Student: The target is a DUF4364 family protein from Clostridia, possibly just one domain: MNIEAIAQNKLLILYLLKTINIPLSELQILRTVTENNWLNYFDLKECMFELMESNLVEQRETPSGNFYSVTELGKNTLFYLEKELLSSQRRAIDEYCDANRDELRLETELSAEYLKIDEGEYKVMLKVLENSVPVFELNLITYSQATAEAFIGKWKRVAPKIYRRTYDDLAE

The starting minibinder is: SEEKLEEAMRAVNFLKLLGGKIEIEVKENDDGTYDVELAQIKDGEVQHRLSVSDLEKDDAERIAEIVEAYLNQ

Predicted structure:
């Protein structure tokens, strides 16, 4: 990989993290860059390591795992260099972030658990969190473990719509 | 000279993006002008050099001080 390709990949990651403007998990970053065919896993991992080593990206541990965001130094680097990233690439990232920011935020602000409360009865607890505080909770009784697990697996896909609709229906 | 400072800031940020250690040097030319030279060092060897040229002494020293402070934040 020549020097220009390495620089382009790093700028791409910095631009993504600045533009999305929320901390992202490693899996969220990986999914984003690979599903859009922007970077492969190896290039992402190498660039992330070097960006953290240069203090352009920071890692923060949380109870939910490791999250990554651009540092002030990384923002300064973008201030001087973002035009070196192709305008088509910047536009693609802008559009992705606008379309996906709310979903990405809620993926890390959602909780889904179940527990057995009696023979053949399971309580499913589905939550939306803001700043680690539950602001919306749905508790459902199910009558098989398979149903409880299915609900758990579906929560990330449906939570934003259910929460927003419920809130809008109750608000003035 | 603000144009030269911006040029220096672009150069240092490009070298930071590439990684490694960055060293800065103010050099006097035969014609009495000054250059601010930036070197990216990896594994004890210079990998890349960039320079901002045609500076007066005071301007070169000011730019070097600003860049050094930036690198140490």
């Amino acid at each position: 990989m020549n020097i220009e390709a390495i620089a382009q990949n790093k700028l791409l990651i910095l631009y993504l993290l600045k533009t999305i403007n929320i901390p992202l998990s490693e899996l969220q970053i990986l999914r984003t860059v690979t599903e859009n065919n922007w970077l492969n896993y190896f290039d992402l991992k190498e660039c992330m390591f070097e960006l953290m080593e240069s203090n352009l990206v920071e890692q923060r541990e949380t109870p939910s795992g490791n999250f990554y965001s651009v540092t002030e130094l990384g923002k300064n680097t973008l201030f001087y260099l973002e035009k070196e990233l192709l305008s088509s690439q910047r536009r693609a990232i802008d559009e992705y972030c606008d379309a996906n920011r709310d979903e990405l935020r809620l993926e890390t602000e959602l909780s889904a658990e179940y527990l057995k409360i009696d023979e053949g009865e399971y309580k499913v607890m589905l939550k939306v969190l803001e700043n680690s505080v539950p602001v919306f909770e749905l508790n459902l009784i199910t009558y098989s473990q398979a149903t409880a697990e299915a609900f758990i697996g579906k929560w990330k896909r449906v939570a934003p719509k259910i929460y927003r609709r419920t809130y809008d229906d109750l608000a003035e | 000279s603000e144009e030269k400072l911006e040029e220096a800031m672009r150069a240092v940020n490009f070298l930071k993006l590439l990684g490694g250690k960055i060293e800065i040097e103010v050099k006097e030319n035969d014609d009495g002008t000054y250059d601010v030279e930036l070197a990216q060092i990896k594994d004890g060897e210079v990998q890349h050099r960039l320079s901002v040229s045609d500076l007066e002494k005071d301007d070169a020293e000011r730019i070097a001080e600003i860049v050094e402070a930036y690198l140490n934040q």

Where do they meet?

Tutor: The binder's first helix lies against a mostly helical site, including target A7, K10, L11, T77, Y80 and L81. All structures and effects here are computed, and none is confirmed by experiment.

Student: Binder R10 hydrogen-bonds to target Y80's backbone, F14 grazes target A7 and L81, and L17 nestles among target A7, K10, L11, T77 and L81. Is R10K/F14M/L17F predicted weaker or stronger?

Tutor: Much weaker, with no reliable placement. Phenylalanine may crowd leucine's niche, but any of the three could be responsible.

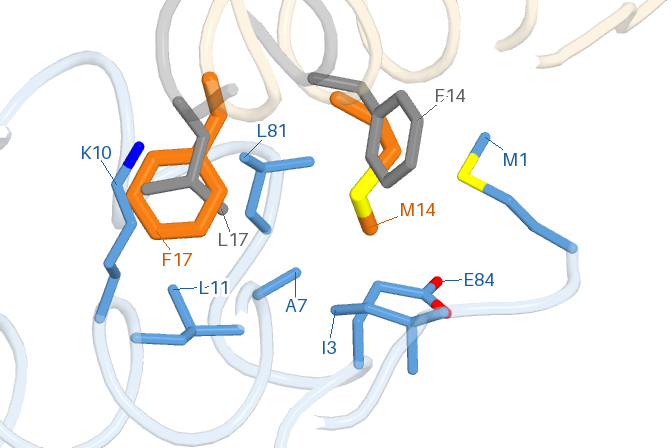
L17F and F14M near target A7, K10, L11 and L81, with old side chains gray, new ones orange and target residues blue. These views use one predicted model apiece and draw its polar contacts as dashes; the discussion ignores those that don't recur across predictions.

Student: Binder E6 has no lasting contact, and F14 only that light one. Does E6K/F14H lose predicted affinity?

Tutor: Yes, a great deal, and the pose becomes uncertain. Polar histidine may suit that greasy patch poorly, though the charge reversal could also matter.

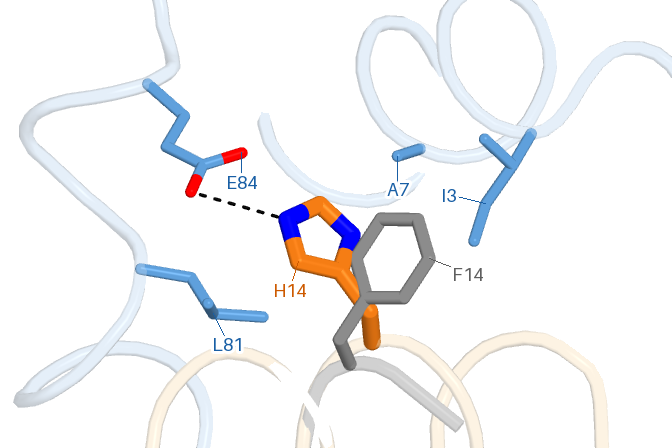
F14H near target I3, A7, L81 and E84.

Student: Binder H48, on a strand, rests against target I3. Is H48L worth pursuing?

Tutor: Yes, it is predicted to bind better and becomes the working design. Leucine makes no steady target contact, but binder F14 settles against target A7, so the benefit may be indirect.

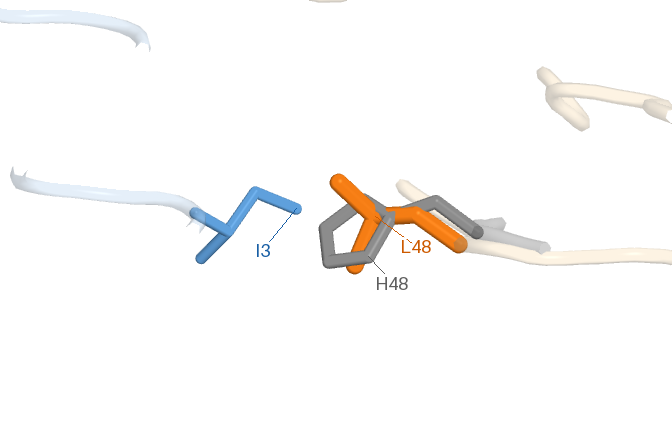
H48L near target I3.

Student: Tell me plainly whether L48N, replacing that non-contacting leucine, helps or harms predicted binding.

Tutor: Harms, so L48 stays. Asparagine brushes target I3, and binder R10 gains a hydrogen bond to target Y80's backbone, so contacts don't explain the loss. Leucine outperforms both polar residues, perhaps by supporting the strand.

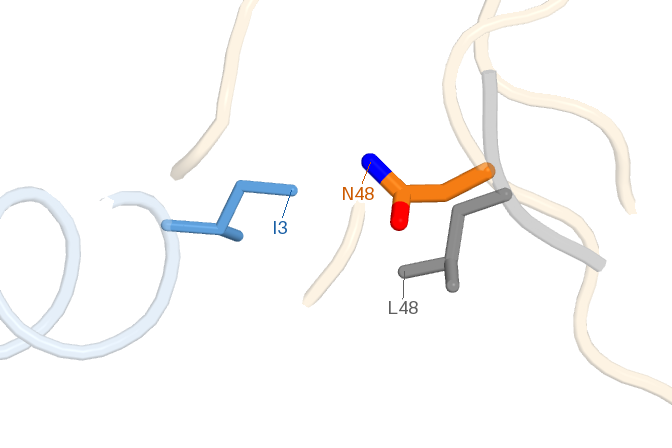
L48N near target I3.

Student: Binder M9 leans on target Y80. Weaker or stronger with M9W?

Tutor: Weaker, by prediction. Tryptophan still meets target Y80, but binder R10 loses its packing there. The bulky ring may displace its neighbour.

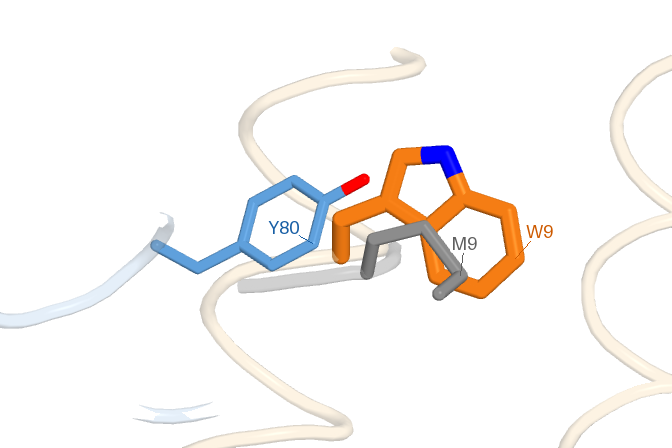
M9W near target Y80.

Student: With M9 on target Y80 and F14 on target A7 and L81, does M9T/F14Q lose affinity?

Tutor: Yes, the predicted loss is large, and no dependable pose emerges. Both substitutions trade hydrophobic surface for polar groups, which probably undermines the packing.

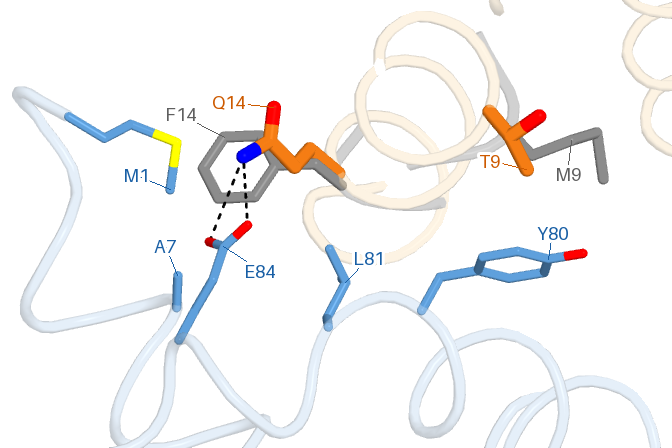
F14Q and M9T near target A7, Y80 and L81.

Student: Binder R10 touches target Y80. N13 hydrogen-bonds to target T77 and touches Y80 and L81, while Y70, on the second helix, meets target L73 and N76. Is R10L/N13Q/Y70A worth pursuing?

Tutor: No, predicted binding is far worse, with no trustworthy placement. Three contacts change together, so blame can't be assigned.

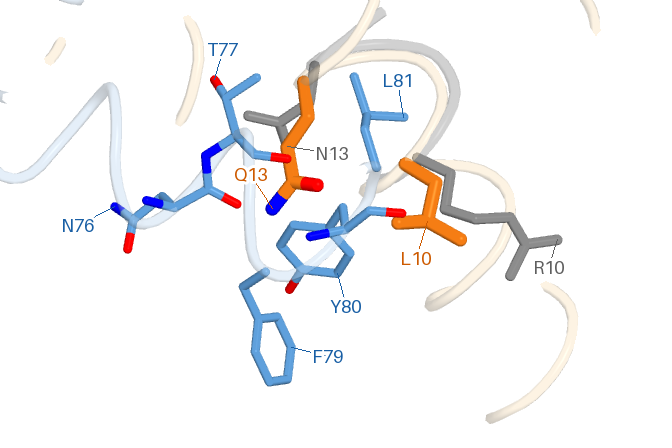
N13Q and R10L, laid onto the earlier pose, near target T77, Y80 and L81.

Student: Binder R10 lies against target Y80, and loop residue G19 skims target S54. Does R10N/G19R help or harm?

Tutor: It harms predicted binding severely, leaving the pose unresolved. Asparagine may lack the reach, or the loop may need glycine's flexibility.

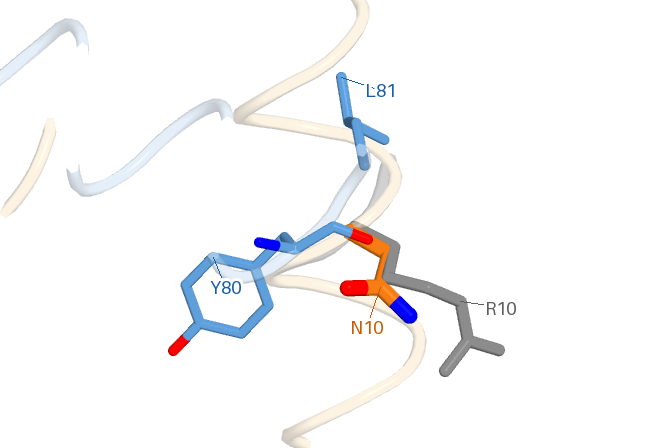
R10N, laid onto the earlier pose, near target Y80 and L81.

Student: On the first helix, K16 contacts target L73 and L18 contacts target I3. Weaker or stronger with K16Y/L18D?

Tutor: Predicted weaker. Tyrosine keeps target L73, adds S54 and L56, and hydrogen-bonds to S54's backbone. Aspartate remains against target I3, where a charge beside a hydrophobic side chain may outweigh those gains.

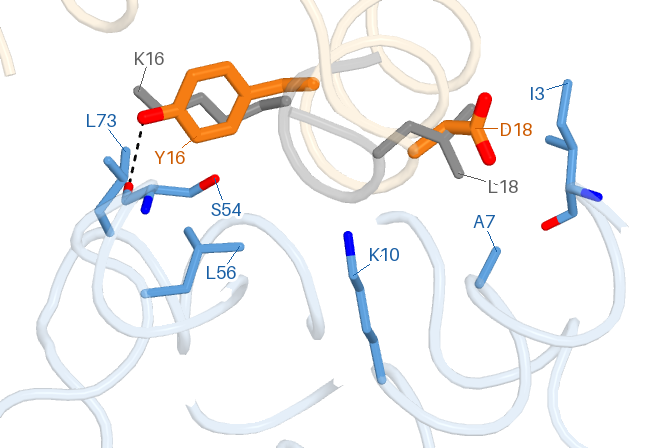
K16Y and L18D near target I3, S54, L56 and L73.

Student: Binder E3 has no stable contact, N13 hydrogen-bonds to target T77, and F14 covers target A7 and L81. Does E3D/N13H/F14Y lose affinity?

Tutor: No, it gains predicted affinity and becomes the working design. Histidine keeps the bond and adds target N76, tyrosine keeps phenylalanine's contacts, and D3 stays clear. Binder R10 also bonds to target Y80's backbone. Retaining a ring and a hydrogen-bonding group plausibly helps, but no substitution is isolated.

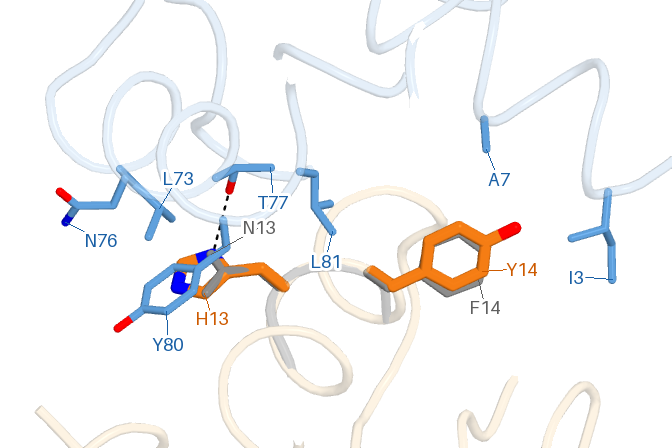
N13H and F14Y near target A7, N76, T77, Y80 and L81.

Student: Binder K16 sits against target L73, and L18 against target I3 and A7. Is K16I/L18F worth pursuing?

Tutor: Yes, it is expected to bind better, and both carry forward. Isoleucine touches target L56 and L73, while F18 touches target I3 and its backbone hydrogen-bonds to target K10. Binder Y70 now meets target S54. Hydrophobic side chains likely suit these hydrophobic neighbours.

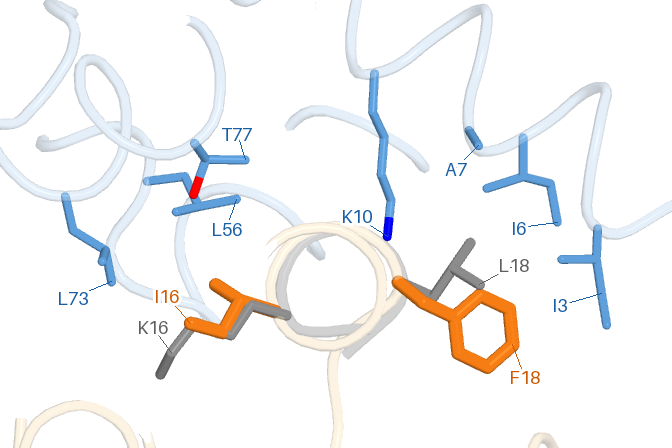
L18F and K16I near target I3, K10, L56 and L73.

Student: Binder G19 skims target S54, and Y70 rests on it. Does G19E/Y70L help or harm?

Tutor: It harms greatly, in the prediction. Glutamate lands beside target E53, where like charges probably repel, and leucine only brushes target L73. Binder R10 and F18 lose their hydrogen bonds to target Y80 and K10, despite some new packing elsewhere.

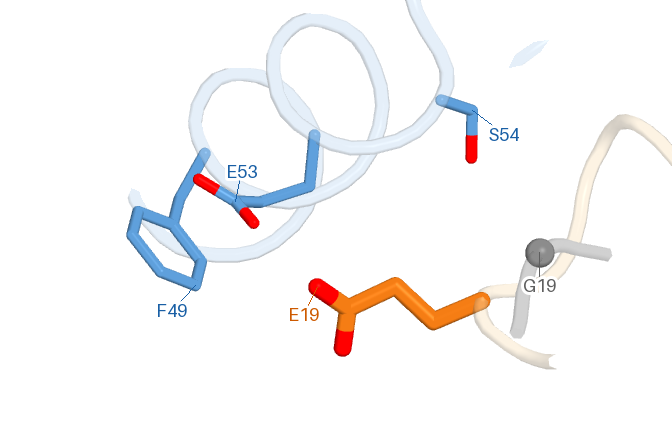
G19E near target F49, E53 and S54.

Student: Binder R10 bonds to target Y80's backbone and forms a salt bridge with target E84, while Y14 lies on target L81. Weaker or stronger with R10Y/Y14A?

Tutor: Modelled as weaker. Y10 touches target L81 and hydrogen-bonds to E84, but the charge pairing is gone, and alanine scarcely reaches L81. Either loss could explain it.

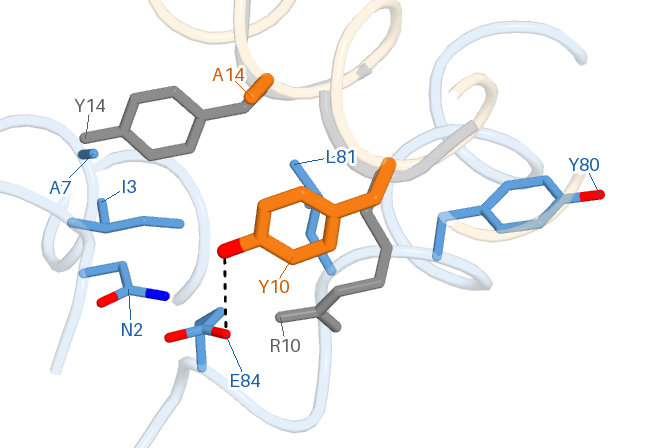
R10Y and Y14A near target Y80, L81 and E84.

Student: Binder K42, on a strand, just reaches target E50, and Y70 contacts target S54. Does K42R/Y70W lose affinity?

Tutor: Yes, predicted affinity falls. Tryptophan touches target S54 and L73 and hydrogen-bonds to S54's backbone. Arginine pairs with target E50 but also approaches target K10. Repulsion or ring bulk might be responsible, though the contacts don't settle it.

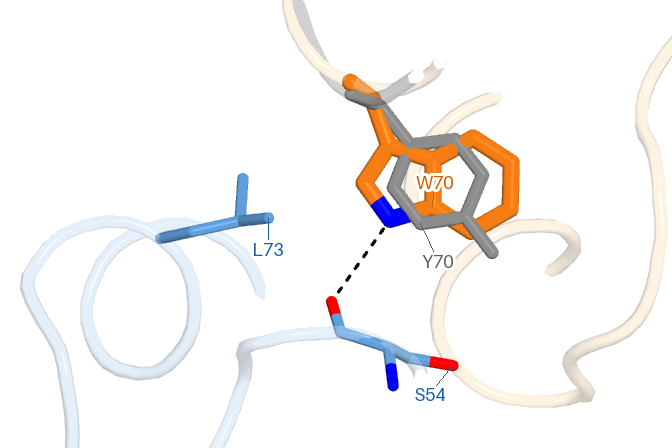
Y70W near target S54 and L73.

Student: Is Y70F alone, changing that residue against target S54, worth pursuing?

Tutor: No, computed binding is far worse. The ring shifts to target L73, and binder R10 loses its bond to target Y80's backbone. Only a hydroxyl is removed, so it may help position the binder, although it shows no hydrogen bond to the target.

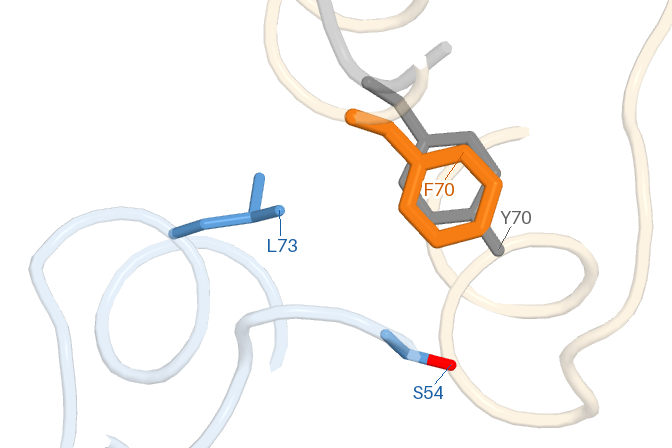
Y70F near target S54 and L73.

Student: Binder H13 hydrogen-bonds to target T77 amid N76, Y80 and L81. F18 touches target I3 and bonds through its backbone to target K10, and Q47 has no steady contact. Does H13N/F18L/Q47R help or harm?

Tutor: It helps predicted binding and is kept. N13 touches target T77, Y80 and L81 without the hydrogen bond, L18 retains the backbone bond, and R47 stays clear. Binder Y14 gains a hydrogen bond to target E4's backbone, perhaps because smaller neighbours let it settle.

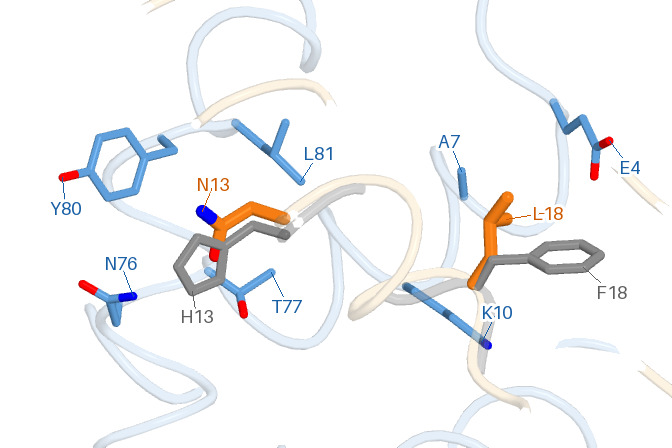
H13N and F18L near target E4, K10, T77, Y80 and L81.

Student: Which design is best overall?

Tutor: That one, E3D/F14Y/K16I/Q47R/H48L relative to the start. It has far better predicted binding and a confidently modelled interface: SEDKLEEAMRAVNYLILLGGKIEIEVKENDDGTYDVELAQIKDGEVRLRLSVSDLEKDDAERIAEIVEAYLNQ

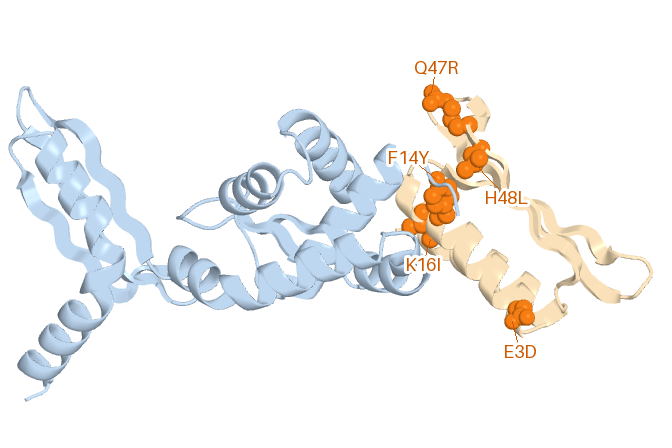
The final complex, with target pale blue, binder pale orange and side chains differing from the start as orange spheres.

Student: So what does this target want?

Tutor: The predictions favor a first helix with hydrophobic M9 against target Y80, compact N13 against target T77, Y80 and L81, aromatic Y14 spanning target I3, A7 and L81, and aliphatic L17 among target A7, K10, L11, T77 and L81. Polar contacts surround this core: positive binder R10 and K42 pair with target E84 and E50, the backbones at binder 17 and 18 bond to target K10, and binder Y14 and Q73 bond to the backbones of target E4 and S54.

They also favor binder L48 and Y70, though neither is a firm contact in the final model, and, less certainly, hydrophobic residues at 16 and 18. They argue against tryptophan at binder 9, asparagine at 48 and phenylalanine at 70. On evidence from combined substitutions only, they also discourage replacing R10 or G19, losing the six-membered ring at 14, or putting an acid at 18.